Scientist: The target is the HTH rpiR-type domain of the transcriptional regulator MurR, from Escherichia coli O157:H7.

Target sequence: MLYLTKIRNAESEFTENEQKIADFLRANVSELKSVSSRKMAKQLGISQSSIVKFAQKLGAQGFTELRMALIGEYSAS

Starting minibinder: PVTDAEIIEYGLNTAESQEDYADFVRIDMRYFARWRFRGLPRRERAPLLEAIDALLAELEATGPDDEARRRELAAEITRILAAHER

A model of the two together, with the target as the first chain:
């Protein structure tokens, strides 16, 4: 199952911070190639570990795997 | 599917600053190891995490510019991660 589909399916149960992460990932596709969890956390005003845990909740090992996968999913569409 | 080594090298290679590198090592890789071994009993998990945490401390101290040492440490971390099933 695509990560974008997993996000859509779980979105009604997201916390406020998880929603911020999801919104960022959809709105900033061109930045996914280089954005670190550190920079994203700073921009969103949340902890870096929250971003890593969000990725793990979706079944990725962490943000790097999620970022790599989303780049591929957006490229395929 | 991407491998552990590919994920780790991608994160280390795309770090745009020393701060991004340090935080990737200290947070992203540390959480990756804990996620990998989440299904093991504590007595089995603890020594694996201690070994990885020691290597992560050395990887952070090495910094991004010593590519040979960085890759050597990342390879050792990857070997430990691969010792157990996902």
């Amino acid at each position: 199952m695509l990560y974008l589909t997993k996000i859509r399916n779980a979105e009604s149960e997201f916390t406020e911070n998880e929603q911020k992460i999801a919104d960022f990932l959809r709105a900033n596709v061109s930045e996914l190639k280089s954005v670190s969890s550190r920079k994203m956390a700073k921009q969103l005003g949340i902890s870096q570990s929250s971003i890593v845990k969000f990725a793990q909740k979706l079944g990725a090992q962490g943000f790097t795997e999620l970022r790599m996968a989303l780049i591929g999913e957006y490229s395929a569409s | 599917p991407v491998t552990d080594a590919e994920i780790i090298e991608y994160g280390l290679n795309t770090a745009e600053s020393q701060e991004d590198y340090a935080d990737f090592v200290r947070i992203d890789m540390r959480y990756f190891a804990r996620w990998r071994f989440r299904g093991l009993p504590r007595r089995e998990r603890a020594p694996l995490l201690e070994a990885i945490d020691a290597l992560l401390a050395e990887l952070e101290a090495t910094g991004p510019d010593d590519e040979a040492r960085r890759r050597e440490l990342a390879a050792e971390i990857t070997r430990i991660l691969a010792a157990h099933e996902r």

Every structure and outcome here is computed, and none comes from a binding measurement.

The first round changes the binder's tyrosine 10 to glutamate and tyrosine 31 to tryptophan. What happens?

Colleague: The modelled interface deteriorates sharply. Binder Tyr10, in helix 1, lies against the target's Thr64, Arg67 and Met68 and hydrogen-bonds to its Lys33 backbone. Binder Tyr31, in helix 2, covers target Ser49, Val52 and Lys53. The variant has no reliable placement, and neither mutation can be blamed alone.

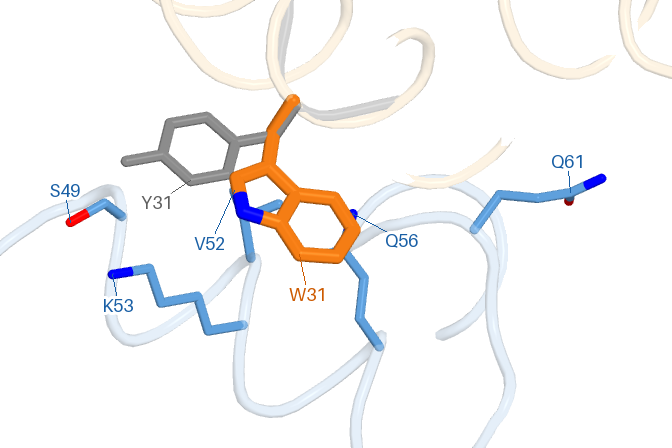
Tyrosine 31 to tryptophan, overlaid on the earlier pose, with the old side chain gray, the new one orange and target Ser49, Val52, Lys53 and Gln56 blue. Dashes in these pictures mark polar contacts in a single prediction; the description keeps to bonds found in a majority of the models.

Scientist: Back on the starting design, what about phenylalanine 24 to serine?

Colleague: That is expected to reduce affinity greatly, and no dependable pose emerges. Phe24, in binder helix 2, only grazes target Gln48 and Thr64, so its contacts explain little. The ring may support the binder's own fold.

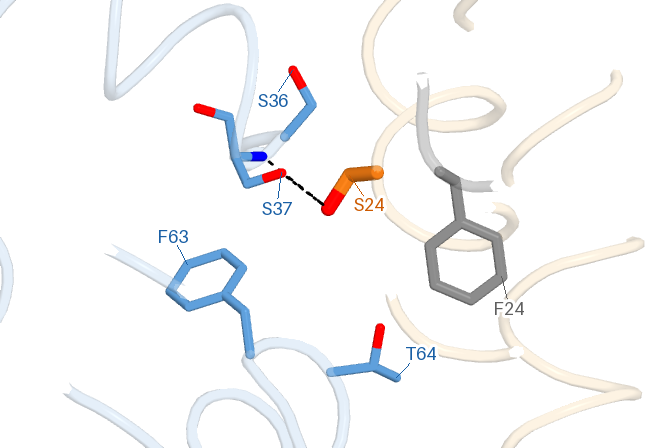
Phenylalanine 24 to serine, near target Ser36, Ser37, Phe63 and Thr64.

Scientist: And tryptophan 35 to glutamine, further along that helix?

Colleague: The modelled interface deteriorates. The indole rests on target Gln56, Ala60 and Gln61, where a helix gives way to a loop. Glutamine hardly reaches them, suggesting that this patch suits a broad, flat side chain.

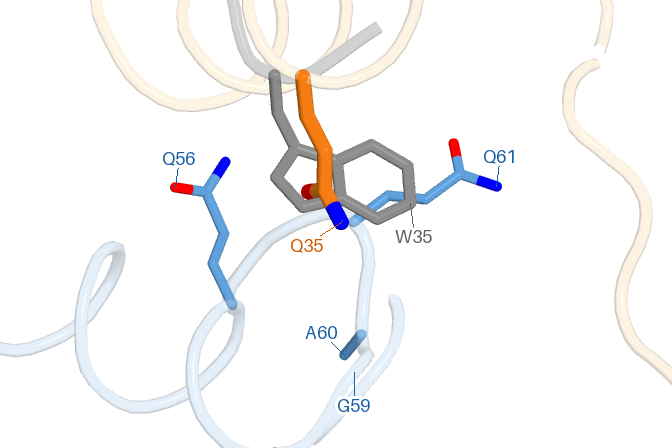
Tryptophan 35 to glutamine, beside target Gln56, Gly59, Ala60 and Gln61.

Scientist: How does glutamate 16 to proline fare together with phenylalanine 32 to leucine?

Colleague: Affinity is expected to fall. Glu16, in a binder loop, forms a salt bridge with target Lys39, whereas proline makes no lasting contact. Leu32, in helix 2, still touches target Gln61 as phenylalanine does. Binder Tyr10 and Thr14 also lose target Arg67, and binder Asp23 stops leaning on target Arg38. Either mutation could be responsible.

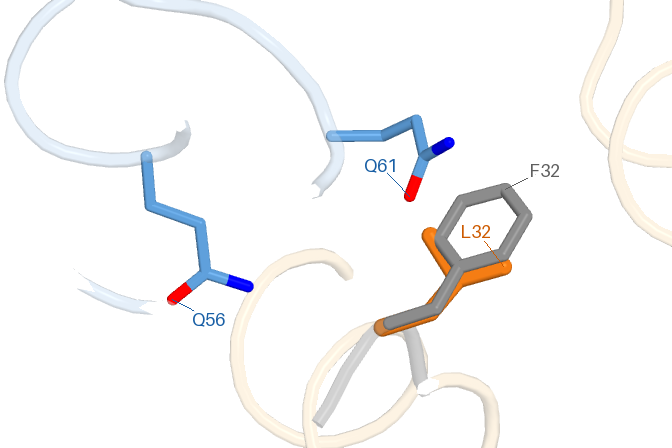
Phenylalanine 32 to leucine, with target Gln56 and Gln61.

Scientist: What does aspartate 20 to glutamine do?

Colleague: It makes the modelled interface much worse. Asp20, in binder helix 2, hydrogen-bonds to target Ser36 and pairs with the charge of target Arg38. The longer, neutral glutamine instead bonds to the target backbone at Lys33, Ser34 and Val35. The binder shifts, and although new contacts form, its Ile7 and Tyr10 lose some of theirs. The new bonds seem to come at the expense of helix 1.

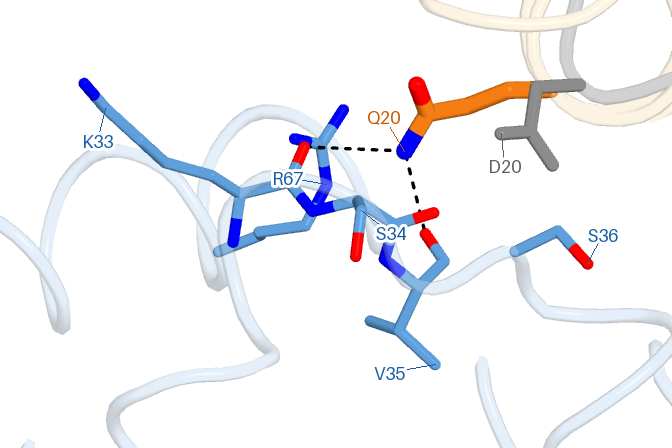
Aspartate 20 to glutamine, with the old binder overlaid on the new pose, near target Lys33, Ser34, Val35 and Ser36.

Scientist: And phenylalanine 32 to tyrosine?

Colleague: A large drop in affinity is predicted. Binder Phe32 sits against target Gln61, and with just a hydroxyl added, this design has no trustworthy pose. That contact doesn't explain why.

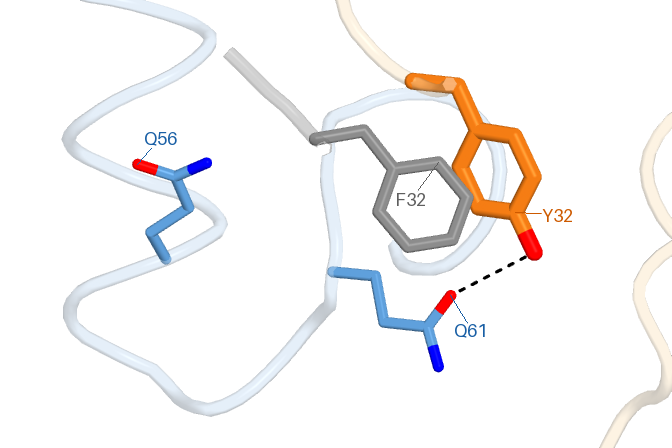
Phenylalanine 32 to tyrosine, beside target Gln56 and Gln61.

Scientist: What comes of glutamate 19 to arginine?

Colleague: The modelled interface improves, and this becomes the running best. Both side chains lie against target Arg38 from binder helix 2. Arginine brings a positive charge near another, which is normally unfavorable, so the contacts leave the gain unexplained.

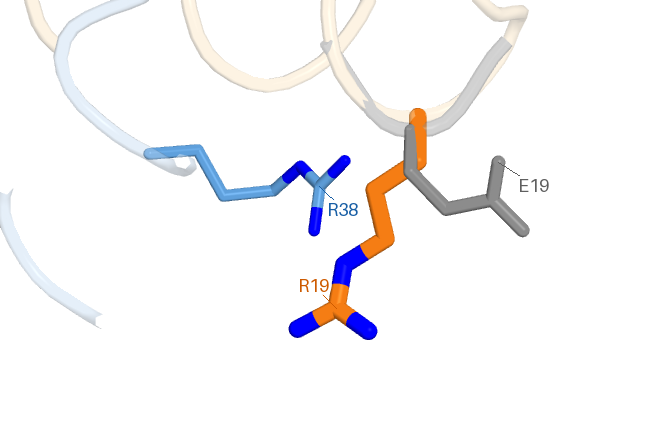
Glutamate 19 to arginine, next to target Arg38.

Scientist: With Arg19 carried forward in the binder, what about tyrosine 31 to leucine?

Colleague: It is expected to reduce affinity severely. The tyrosine spans target Ser49, Val52 and Lys53, with a backbone hydrogen bond to target Gln56. Leucine offers less surface, but the variant can't be placed with confidence, so the cause is unclear.

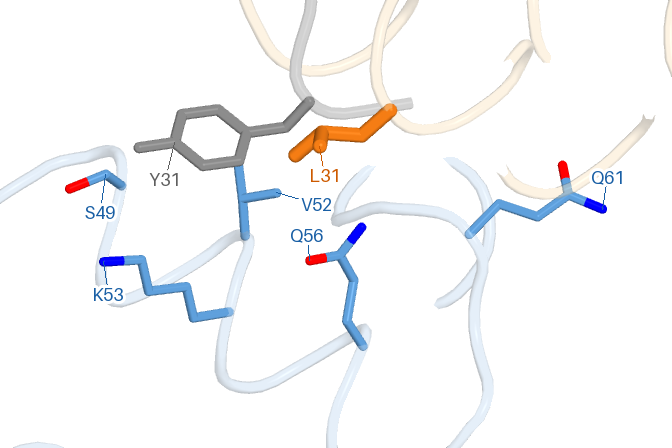
Tyrosine 31 to leucine, facing target Ser49, Val52, Lys53 and Gln56.

Scientist: The next round takes aspartate 20 to asparagine. How does it go?

Colleague: The modelled interface deteriorates badly, leaving no clear pose. In the running best, binder Asp20 forms a salt bridge with target Arg38. Asparagine keeps the size but removes the charge. Taken with the glutamine result, that suggests a carboxylate matters here.

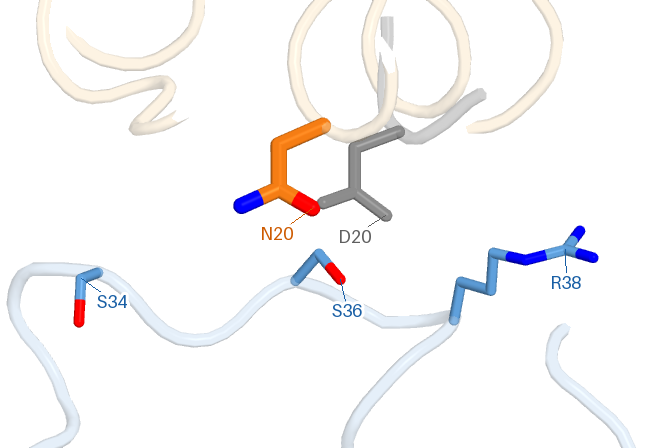
Aspartate 20 to asparagine, near target Ser34, Ser36 and Arg38.

Scientist: What about arginine 19 to glutamate plus tryptophan 35 to arginine?

Colleague: Predicted affinity falls steeply, and the binder's position becomes uncertain. The first mutation merely restores the starting residue beside target Arg38, so the lost pose points to the second. A flexible, charged arginine is probably a poor substitute for the indole on target Gln56, Ala60 and Gln61.

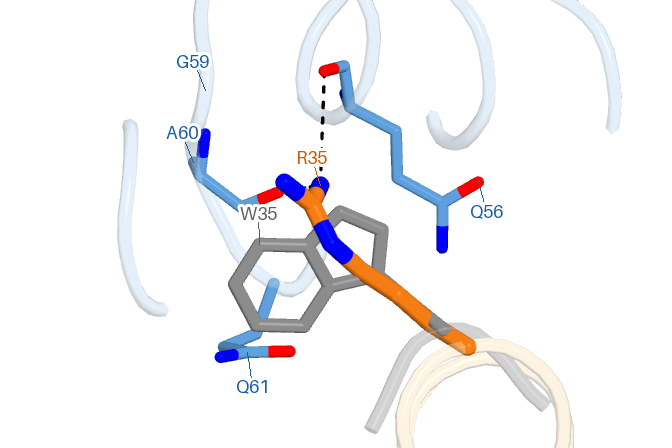
Tryptophan 35 to arginine, with target Gln56, Gly59, Ala60 and Gln61.

Scientist: And phenylalanine 32 to arginine?

Colleague: The modelled interface suffers heavily. The ring against target Gln61 is gone, and no convincing arrangement is found. A partly enclosed site might accommodate a charge poorly, though that is an inference.

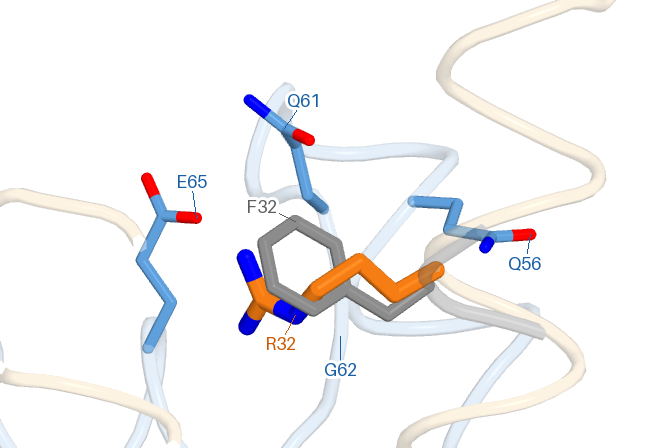
Phenylalanine 32 to arginine, near target Gln56, Gln61, Gly62 and Glu65.

Scientist: What happens when arginine 19 to glutamate comes with tyrosine 31 to leucine?

Colleague: The pair is expected to enhance affinity and gives the new running best. Binder Leu31 no longer reaches target Lys53, but keeps the contacts with Ser49 and Val52 and the backbone hydrogen bond to Gln56. Binder Glu19 lies against target Arg38 without the like charges, and binder Asp28 regains a hydrogen bond to target Gln48.

This is simply the starting design with Leu31, whose compact hydrophobic side chain may suit target Val52. Yet the same leucine fares very poorly alongside binder Arg19, so its value depends on the rest of the sequence.

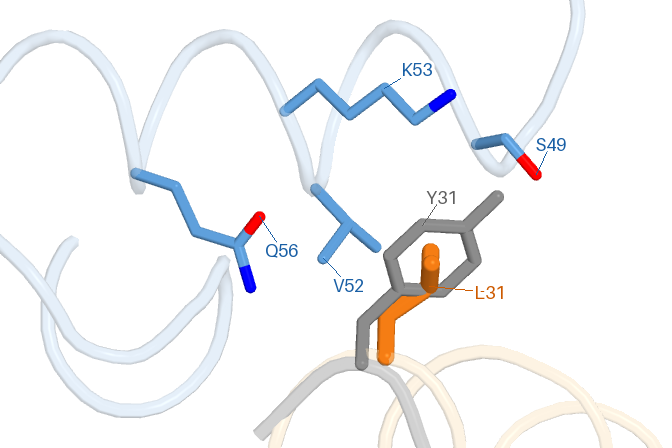
Tyrosine 31 to leucine, against target Ser49, Val52, Lys53 and Gln56.

Scientist: On this binder with Glu19 and Leu31, what does phenylalanine 32 to isoleucine do?

Colleague: The modelled interface deteriorates drastically, with no credible pose. Isoleucine is hydrophobic too, but it branches close to the backbone and may not reproduce the flat face that phenylalanine presents to target Gln61.

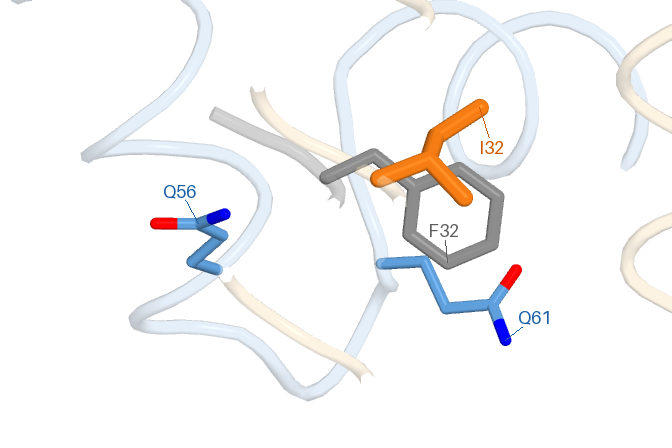
Phenylalanine 32 to isoleucine, beside target Gln56 and Gln61.

Scientist: And tryptophan 35 to glutamine in this background?

Colleague: It is expected to reduce affinity greatly. Glutamine keeps the contact with target Gln56 but gives up Ala60 and Gln61. Despite some gains elsewhere, binder Ile7 also loses target Gln61, and binder Asp28 its bond to target Gln48. Again, the indole's breadth appears important.

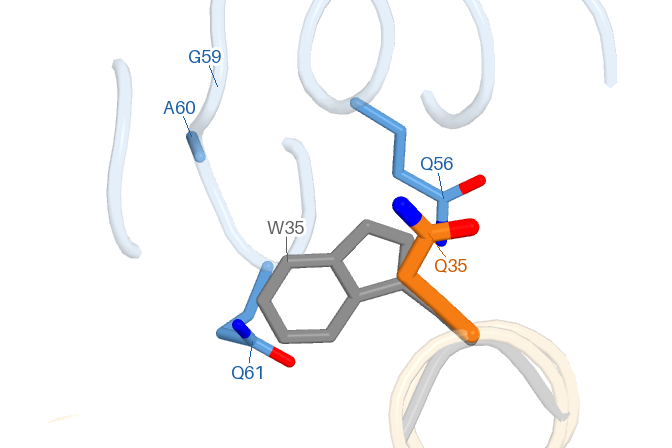
Tryptophan 35 to glutamine, near target Gln56, Gly59, Ala60 and Gln61.

Scientist: How about aspartate 28 to glutamate, also in helix 2?

Colleague: The modelled interface improves, making this the running best. Aspartate touches target Val52 and hydrogen-bonds to Ser37 and Gln48. Glutamate nestles against target Val52, Gly62, Phe63 and Thr64, with hydrogen bonds to Gln61, Thr64 and the backbone of Phe63 and Thr64.

The extra methylene seems to carry the carboxylate to the start of a target helix, where free backbone NH groups typically welcome a negative charge. Meanwhile, binder Asp23 gains a hydrogen bond to target Gln48, while binder Asp20 loses its salt bridge to target Arg38, so that bridge is apparently dispensable here.

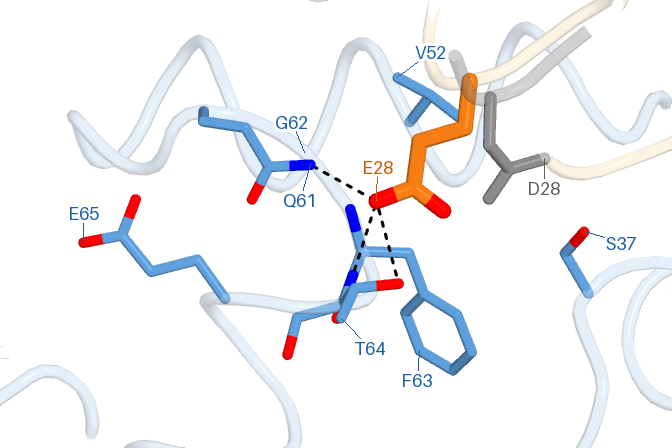
Aspartate 28 to glutamate, among target Ser37, Val52, Gln61, Gly62, Phe63 and Thr64.

Scientist: From there, what does glutamate 28 to lysine do?

Colleague: A severe loss of affinity is predicted, and the binder finds no settled position. Lysine reverses the charge and cannot accept hydrogen bonds from the target backbone at Phe63 and Thor64, which plausibly accounts for it.

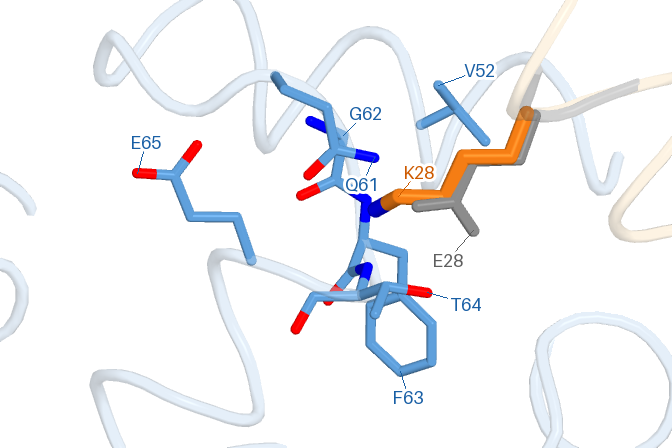
Glutamate 28 to lysine, overlaid on the earlier pose, with target Val52, Gln61, Phe63 and Thr64.

Scientist: And leucine 31 to serine?

Colleague: The modelled interface deteriorates markedly. Serine hydrogen-bonds to target Gln56 but loses leucine's contact with Ser49 and Val52. Binder Glu28 also slips from target Val52 and the Phe63 backbone, bonding to Ser37. New salt bridges from binder Asp20 to target Arg38 and Lys39 don't compensate, which suggests position 31 needs nonpolar bulk.

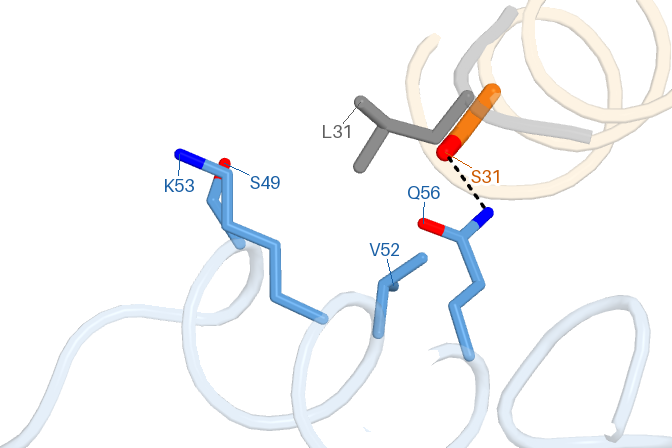
Leucine 31 to serine, facing target Ser49, Val52, Lys53 and Gln56.

Scientist: What about glutamate 19 to tyrosine with phenylalanine 32 to tyrosine?

Colleague: Predicted affinity is essentially unchanged, so the running best stays. Binder Tyr19 meets target Arg38 and binder Tyr32 meets target Gln61, as their predecessors do. Tyr32 is very costly in the starting design, but the binder now also differs at 19, 28 and 31, and the contacts don't show why it is tolerated.

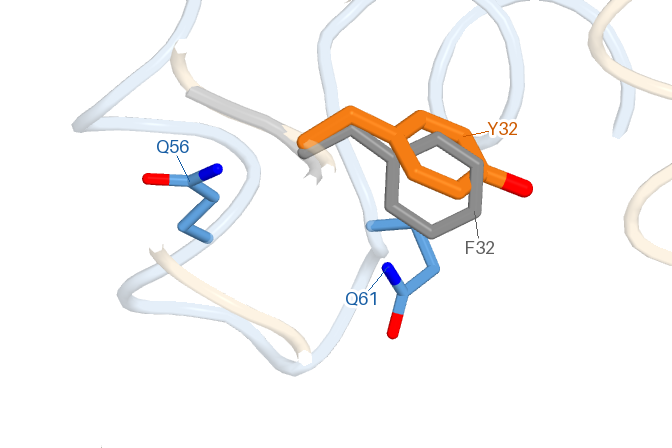
Phenylalanine 32 to tyrosine, with target Gln56 and Gln61.

Scientist: And glutamate 28 to phenylalanine?

Colleague: That is expected to reduce affinity sharply, and it yields no reliable pose. The ring cannot make glutamate's hydrogen bonds with target Gln61, Phe63 and Thor64, and may be too bulky for the site.

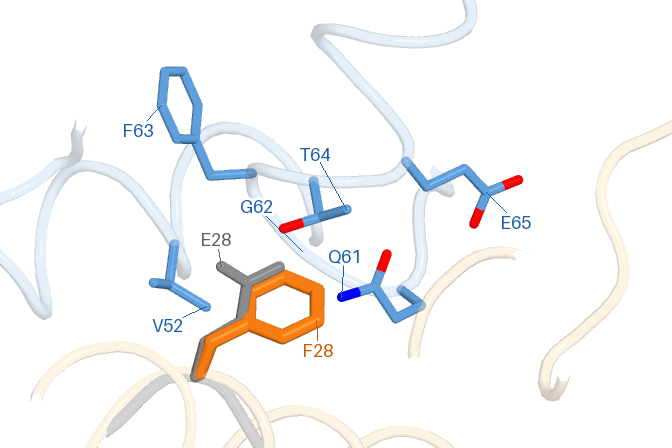
Glutamate 28 to phenylalanine, overlaid on the earlier pose, with target Val52, Gln61, Phe63 and Thr64.

Scientist: Which design comes out best overall?

Colleague: The one that differs from the start by aspartate 28 to glutamate and tyrosine 31 to leucine. Its modelled interface is greatly improved and confidently predicted.

Final sequence: PVTDAEIIEYGLNTAESQEDYADFVRIEMRLFARWRFRGLPRRERAPLLEAIDALLAELEATGPDDEARRRELAAEITRILAAHER

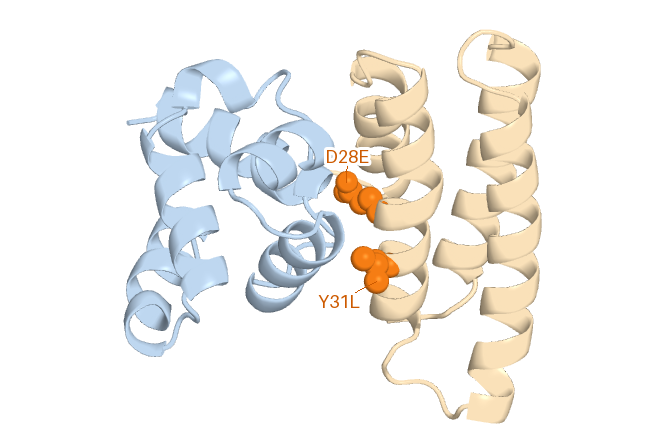
The whole final complex, with the target pale blue, the binder pale orange and the binder's Glu28 and Leu31 side chains as orange spheres.

Scientist: So what does this target want from a binder?

Colleague: The predictions favor an interface carried mainly by binder helix 2. They favor glutamate at 28, reaching the target backbone at Phe63 and Thor64; nonpolar bulk at 31, preferably leucine when 19 is glutamate, over target Ser49 and Val52; and tryptophan at 35, across target Gln56, Gly59, Ala60 and Gln61. Phenylalanine is the safest choice at 32, beside target Gln61.

They also favor keeping binder Phe24, and binder Asp20 by target Ser36. In the final model, binder Asp23 engages target Arg38 and Gln48, while binder Val2, Ile7, Tyr10 and Thr14 line the target helix from Thr64 to Met68, though none of these is mutated alone.

They disfavor amides at 20, serine at 24 or 31, lysine or phenylalanine at 28, arginine or isoleucine at 32, and glutamine or arginine at 35. Position 19 is more permissive, but Arg19 and Leu31, each a predicted gain over the starting binder, do very poorly together.